# Mutations in a minibinder against a bacterial EVE domain-containing protein

Target, a bacterial EVE domain-containing protein: MKHWIAVISRAHARIAADSGFLQVCHGKAAPLRKTRAGDEVFIYCPRSEIGSGEILKTVEYQCVFNDDDIYQVEQFPGFKPFRKNVTFNRNFQSVALKDVIGLEFNTDPHWGMLARRGFFEISTHDAELLRIAMRRLE

Starting binder: DEEEEEEDEYLTEEDARFIRRLLRAMARAYGISATISFYRDEDGRLDFTLSVSSERDLEIIRRQFQFFGPGMDEAIERALQQARRRLQ

Here is the predicted structure of the unmutated complex.
């Protein structure tokens, strides 16, 4: 099982969460081919939306890939992005990235490049820290 | 092993081709009227300007740009804000 960060706006993430899919890197298939059923994804949202959005820098969602099926949808005539189906954990809450202490990936000198890549693997250590931080407290 | 991985920090030529194709598809699908012009700044970074005919067209473009990955966010943000100001 691998652990991933997907970087998308919160507006995009909300649509994805409502529909149960993940679309990354402008709808490319290649990033999704690296994943397997059961792989875990944390969705990092730098902004609420593009064009008029506020800066957030929050991990908003956690989801898991349901299967290995990469499929296309016609988002509108002439644009057919690739997606994978995921299950979102409804028991997790959003967390500001800065509040998750001890993460390795955002102290990596390549962090800026990874964030701009939009989909990248993280360690089991970092995944555990995010999971603990996102767990809803009574 | 090439320097291509370092170009992920900026808008790439592939990104520009994708944005242009996407805008063309939107023009056909929604009847929007928009012009995009790509250029390189003094630092060699690829950037673009966007001109639209109406707030309706701008909003359609803005909504579809929400599905882009990062790395283009700053260029897209600037282009959308600039296009909105020109409509006022």
């Amino acid at each position: 099982m691998k652990h991933w960060i997907a970087v998308i706006s919160r507006a995009h993430a909300r649509i994805a969460a409502d529909s149960g899919f993940l679309q990354v890197c402008h709808g490319k298939a290649a990033p999704l081919r690296k994943t397997r059923a059961g792989d875990e994804v944390f969705i990092y949202c730098p902004r609420s939306e593009i064009g008029s959005g506020e800066i957030l820098k929050t991990v908003e969602y956690q989801c898991v890939f349901n299967d290995d099926d990469i499929y296309q949808v016609e988002q509108f005539p002439g644009f057919k992005p690739f997606r994978k189906n995921v299950t979102f954990n409804r028991n997790f809450q959003s967390v500001a990235l800065k509040d998750v202490i001890g993460l390795e990936f955002n102290t990596d000198p390549h962090w800026g490049m990874l964030a701009r890549r939009g989909f990248f693997e993280i360690s089991t250590h970092d995944a555990e820290l995010l999971r603990i931080a996102m767990r809803r407290l009574e | 092993d090439e320097e291509e991985e370092e170009e992920d920090e900026y808008l790439t030529e592939e990104d520009a081709r994708f944005i242009r194709r996407l805008l063309r598809a939107m023009a056909r699908a929604y009847g929007i009227s928009a012009t995009i012009s790509f250029y390189r700044d003094e630092d060699g970074r690829l950037d673009f300007t966007l001109s639209v005919s109406s707030e309706r067209d701008l909003e359609i473009i803005r909504r579809q740009f929400q599905f882009f990955g990062p790395g283009m966010d700053e260029a897209i943000e600037r282009a959308l804000q600039q296009a909105r100001r020109r409509l006022q």

All structures and binding effects described here come from computation, not experiment.

1. The first round applied D8P/F68Y/R84K to the starting binder. D8 had grazed target R116 and R117, F68 lay against target H26, and R84 hydrogen-bonded to the target's G51 backbone. Predicted affinity fell. No reliable complex was obtained, leaving the cause unresolved.

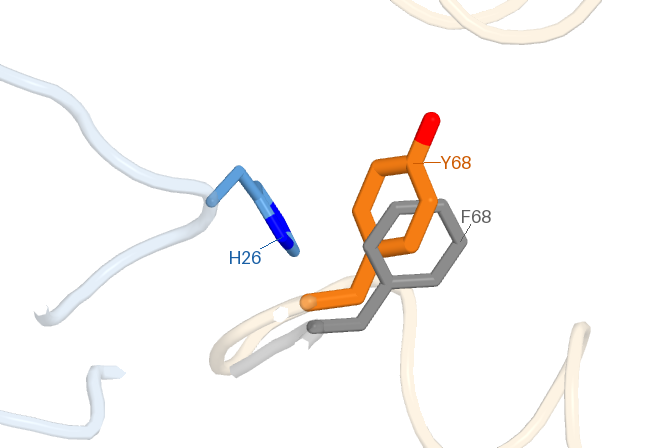
F68Y beside target H26, with the old side chain gray, the new one orange and target residues blue. Only one of the repeated predictions is pictured each time, with dashes for its possible hydrogen bonds; the description keeps to bonds found in a majority of the models.

2. Before E9N/A29V/F67S, binder E9 contacted target M113 and R116, A29 met target P77, and F67 rested among target H12, I15 and Q75. The variant was predicted to bind worse. Its placement was uncertain; losing the large nonpolar surface of F67 was one possible cause.

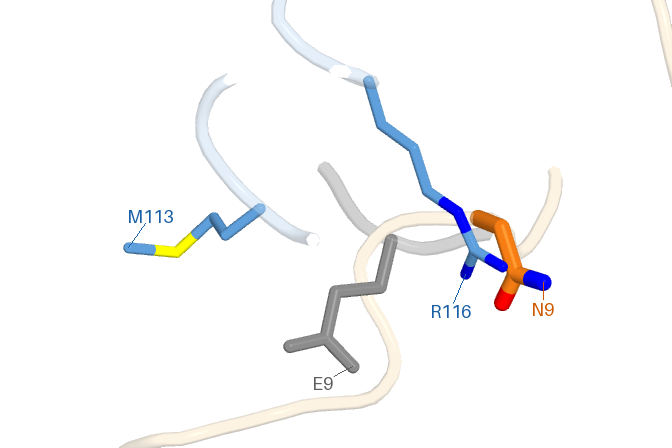
E9N laid onto the earlier design's pose, near target M113 and R116.

3. E5D/M26F/F65Y changed binder M26, which leaned on target F76, along with E5 and F65, which only brushed target M113/R117 and I50, respectively. The modelled interaction became much weaker. Without a trustworthy structure, no single mutation could be blamed.

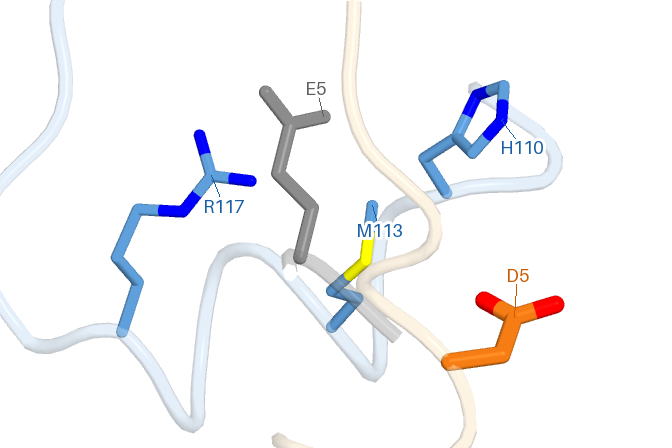
E5D laid onto the earlier design's pose, near target H110, M113 and R117.

4. E77D shortened a helix 4 glutamate that formed a salt bridge with target R47 and a hydrogen bond to the target's G51 backbone. Predicted affinity was essentially unchanged. Aspartate kept both interactions, which probably explained the tolerance.

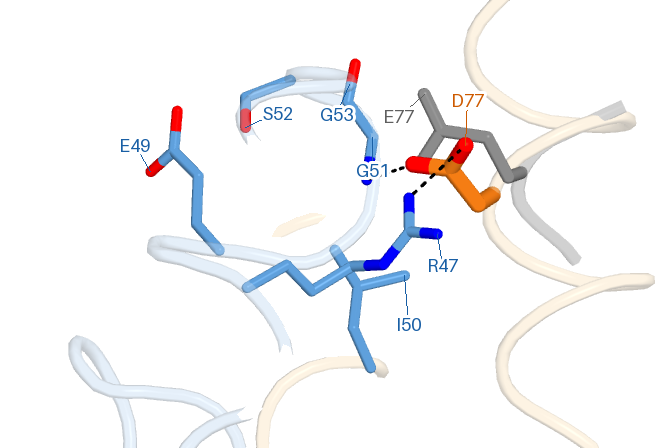
E77D with target R47, G51 and neighbors.

5. E77Q removed the charge from that same partner of target R47. The calculation showed no clear preference. Glutamine lost the salt bridge but still bonded to target G51, suggesting that the charge was dispensable in this design.

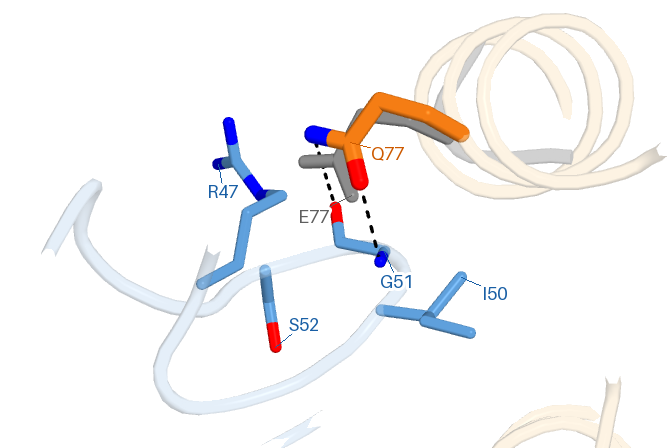
E77Q with target R47, I50, G51 and S52.

6. E9N/Q81N altered binder E9, which touched target M113 and bonded through its backbone to target R116, and Q81, which skimmed target G51. The modelled interaction stayed about as strong. N9 made no lasting contact and N81 remained marginal, so E9's contacts appeared expendable.

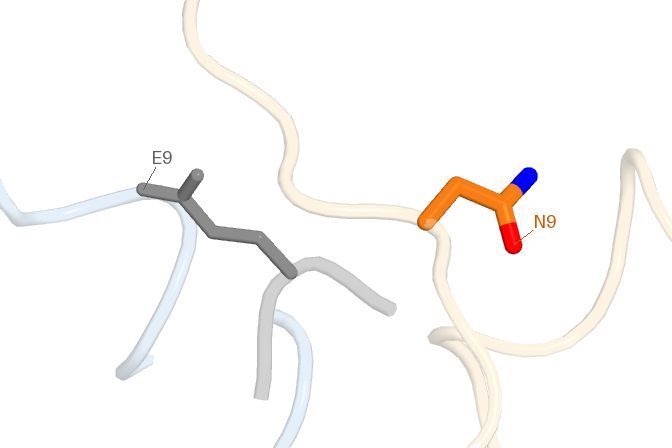
E9N, with the old binder laid onto the new pose and no target residue close enough to draw.

7. In D8A/F68L/G69S, the affected binder residues were D8, at the fringe of target R116 and R117, and loop residues F68 and G69, which met target H26 by side-chain contact and a backbone hydrogen bond, respectively. Predicted affinity rose sharply, and the variant became the current lead. S69 retained the backbone bond and added a side-chain bond to H26, while L68 made only light contact and A8 no steady one. The hydroxyl may have anchored the loop, although its effect was not isolated.

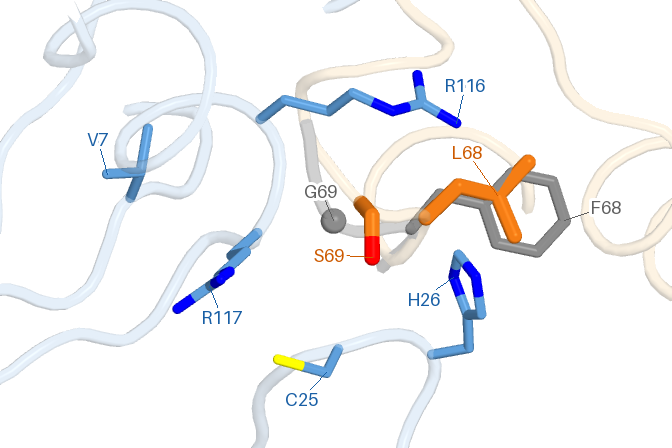
G69S and F68L near target C25, H26 and R116.

8. A29M/Y30L/E77H replaced the binder residues facing target P77, F76 and R47/G51, respectively. The calculation disfavored the combination. M29 still reached P77, but L30 nearly lost F76, and H77 kept the G51 bond without the salt bridge. Since E77Q had been tolerated, the missing aromatic contact seemed a likelier cause than the missing charge.

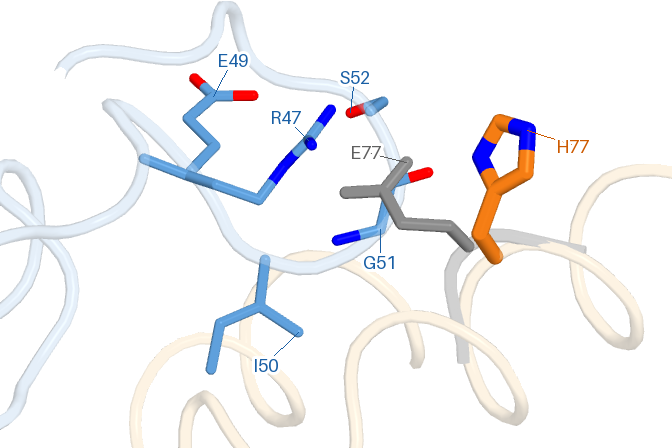
E77H with target R47, G51 and neighbors.

9. Before E9Y/F18E/S69K, binder E9 hardly reached target R116, F18 lay against target H26 and F79, and S69 bonded to H26. Predicted affinity was lower. Y9 gained contact with R116, E18 paired with target K28, and K69 bonded to the R116 backbone. These gains apparently did not repay the loss of the F79 contact and serine's bonds to H26.

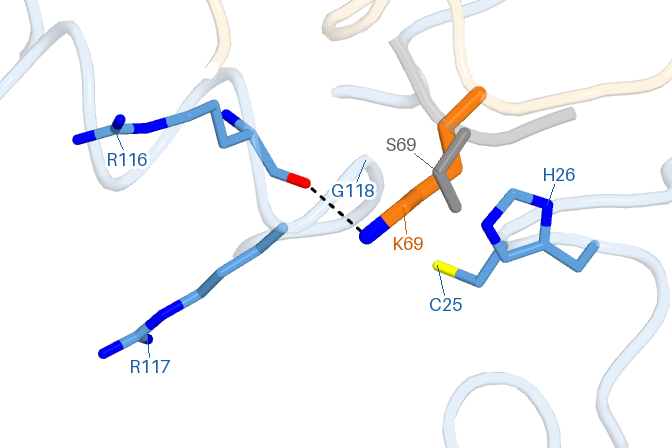
S69K near target C25, H26 and R116.

10. L11M changed a binder loop residue that lightly touched target R116. The variant was predicted to bind better and became the current lead. M11 itself held no steady contact, but binder D15 gained a hydrogen bond to target H26, and binder D73 a salt bridge with target R47. Any benefit was presumably indirect.

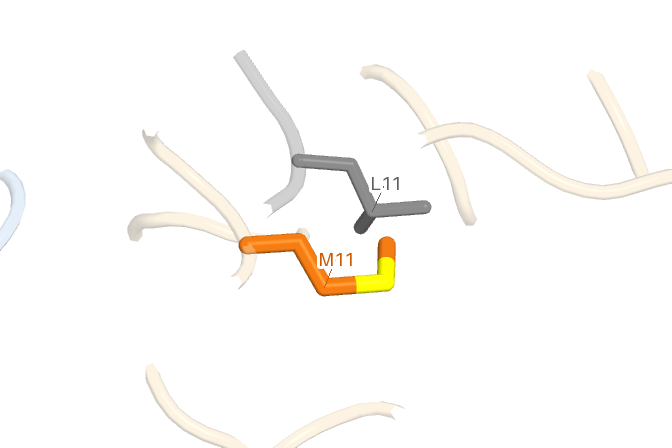
L11M, with no target residue close enough to draw.

11. D15N/L22G altered helix 2, where D15 bonded to target H26 and L22 sat against target F76 and F79. Predicted affinity dropped steeply. No dependable pose emerged. Glycine would remove nonpolar contact and could destabilize the helix, though D15N may also have contributed.

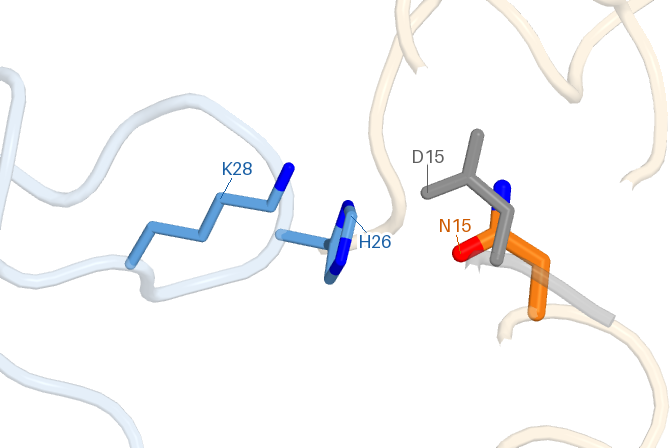
D15N near target H26 and K28.

12. E7R/F67L/L68I replaced binder residues touching target M113, H12/I15/Q75 and H26, respectively. The modelled interaction was far weaker. R7 lost its contact, whereas L67 and I68 kept their partners and L67 added a backbone bond to target Q23. Leucine may have filled the site less well than phenylalanine, or arginine may have been repelled near target R116 and R117.

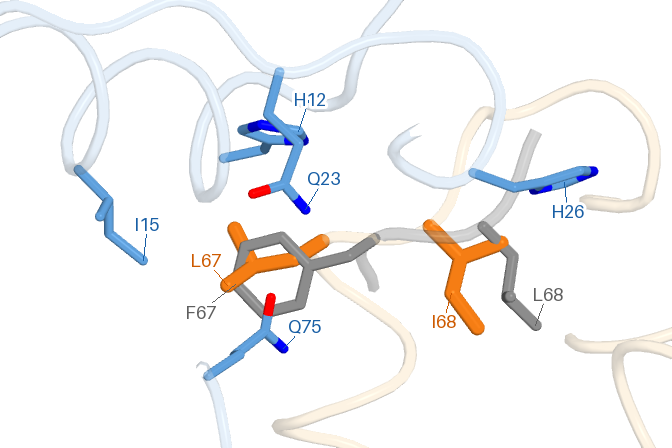
F67L and L68I with target H12, I15, Q23, H26 and Q75.

13. E77D was applied to the current lead, where the glutamate still engaged target R47 and G51. Predicted affinity fell. D77 preserved the salt bridge and G51 bond and added a bond to the target's S52 backbone, while binder R62 lost contact with target I50 and G51. Given round 4, the cost seemed to depend on the surrounding design.

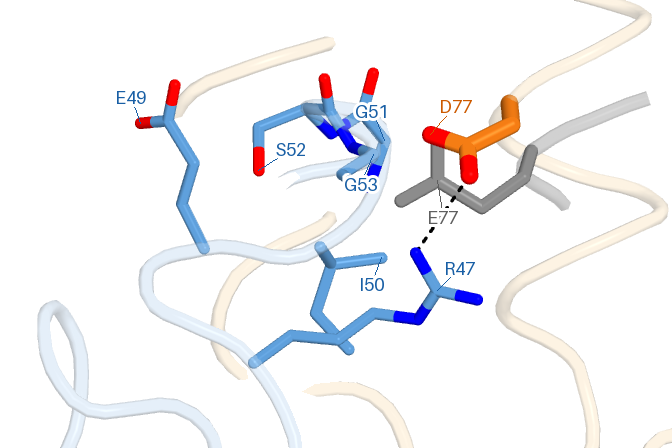
E77D beside target R47, G51 and S52.

14. F67Y/R84H added a hydroxyl to the binder ring lying among target H12, I15 and Q75, and replaced an arginine now only grazing target G51. The variant was strongly disfavored by the calculation. The pose shifted, Y67 lost I15, and H84 made no persistent contact. The hydroxyl may have fitted poorly in this partly nonpolar site.

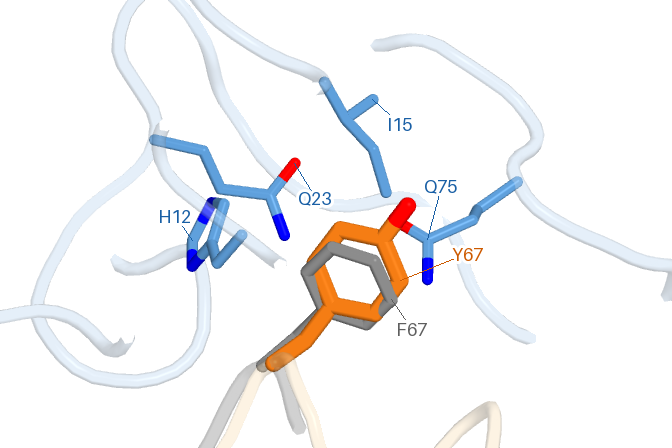
F67Y with target H12, I15, Q23 and Q75.

15. D73I/I76A changed helix 4, where D73 paired with target R47 and touched target I50, and I76 only brushed I50. The modelled interaction grew stronger, making this the current lead. I73 lay against target P46, R47 and I50, A76 stayed peripheral, and binder E74 took up a salt bridge with R47. Isoleucine probably added nonpolar contact while its neighbor supplied the charge.

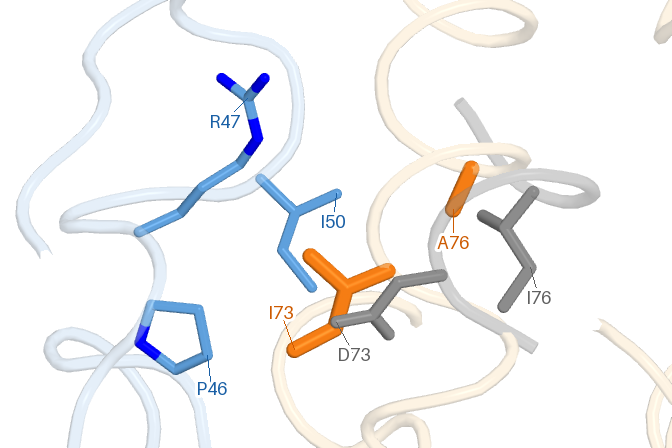
D73I and I76A with target P46, R47 and I50.

16. E77D was next made in this background, where E77 paired with target R47 and bonded to the target backbone at G51 and G53. Predicted affinity held steady. D77 kept these interactions and also bonded to target S52, again showing that an extra hydrogen bond need not bring a predicted gain.

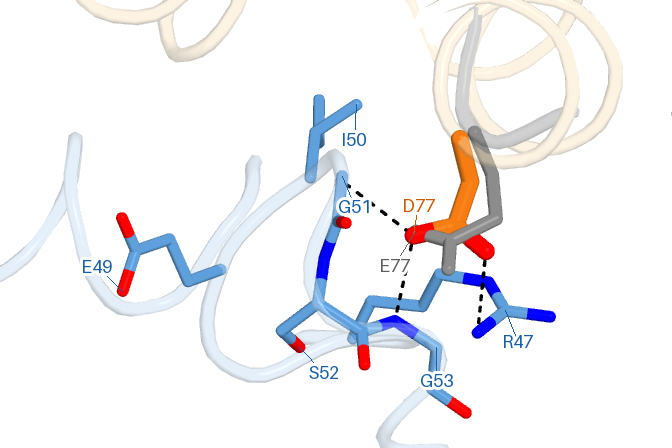
E77D with target R47, G51, S52 and G53.

17. A29F/I73E replaced the binder alanine beside target P77 and the isoleucine against target P46, R47 and I50. The variant was predicted to bind worse. F29 still touched P77; E73 formed a salt bridge with R47 but lost P46, and binder E74 switched from R47 to target R116. This fitted a nonpolar preference at position 73, although bulk at position 29 could also have mattered.

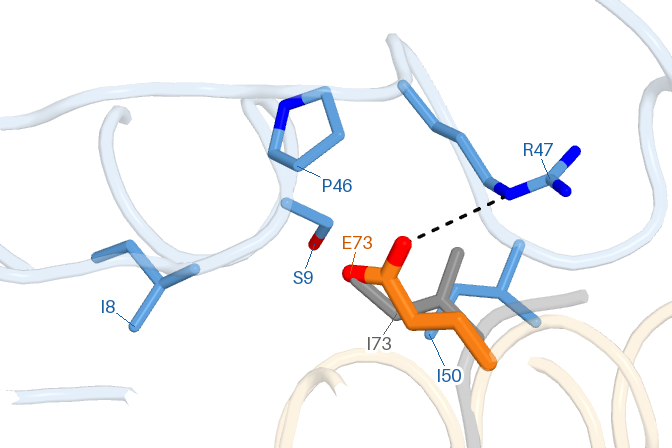
I73E near target P46, R47 and I50.

18. Before Y10A/P70G/M72A, binder Y10 bonded through its backbone to target R116, P70 rested on target V7, A115, R116 and G118, and M72 touched target H26. Predicted affinity rose, and the variant became the current lead. A10 kept its bond, A72 largely withdrew from H26, and G70 formed a backbone-to-backbone hydrogen bond with V7. Binder E4 and E5 engaged target W111/G112 and K57, respectively, while S69 lost its side-chain bond to H26. Glycine's flexibility and free amide, which proline lacks, may have let the loop settle against the target.

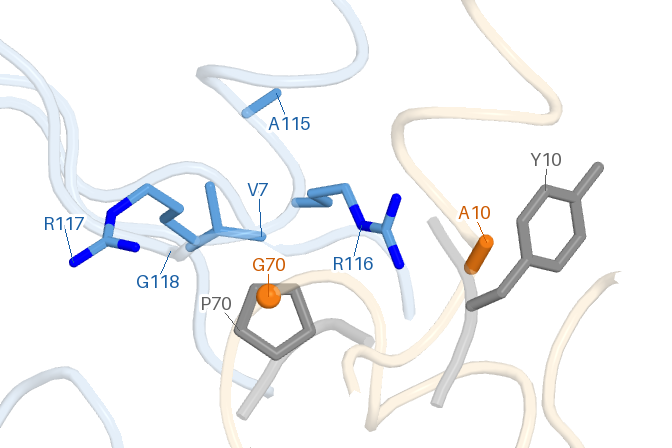
P70G and Y10A near target V7, A115, R116 and G118.

19. T12Y/M26R changed binder residues lying against target R116 and F76, respectively. Predicted affinity was much lower. The complex could not be modelled reliably; placing a charge against F76 was a plausible but unisolated cause.

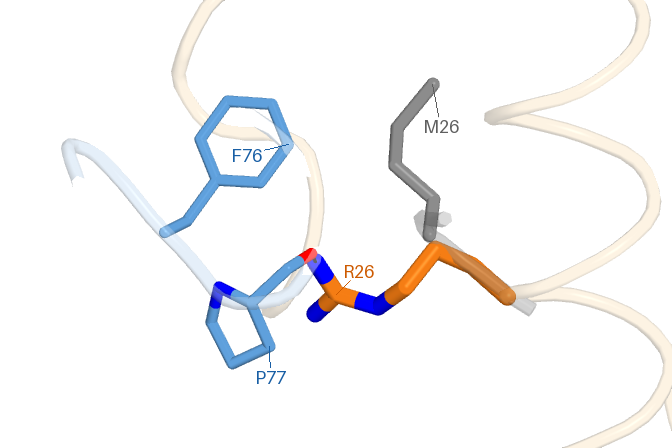
M26R near target F76 and P77.

The best design was that of round 18, carrying D8A/Y10A/L11M/F68L/G69S/P70G/M72A/D73I/I76A. It had a confidently modelled interface and was predicted to bind far better than the starting binder.

Final binder: DEEEEEEAEAMTEEDARFIRRLLRAMARAYGISATISFYRDEDGRLDFTLSVSSERDLEIIRRQFQFLSGGAIEAAERALQQARRRLQ

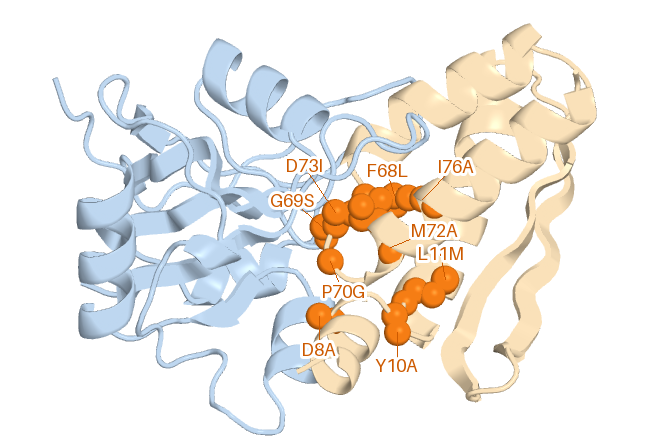
The final complex, with the target pale blue, the binder pale orange and side chains that differ from the start as orange spheres.

The predictions favored nonpolar coverage of target F76, P77 and F79 by binder F18, L22, A25, M26, A29 and Y30, with phenylalanine at binder position 67 against target H12, I15 and Q75. They also favored small loop residues, S69 and G70, bonding to the target backbone near C25 and V7, and a hydrophobic residue at position 73 against target P46, R47 and I50. Binder E74 and E77 complemented target R47, while acidic helix 1 residues met target K57 and R116. Glutamate at position 77 was never bettered, although glutamine and, in some backgrounds, aspartate were tolerated.

On these predictions, the changes to avoid were charge or glycine on the nonpolar face of helix 2, greater bulk at binder positions 29 or 69, and replacement of F67. Those preferences remain inferences from combined mutations, in which new salt bridges did not appear to make up for lost nonpolar contact.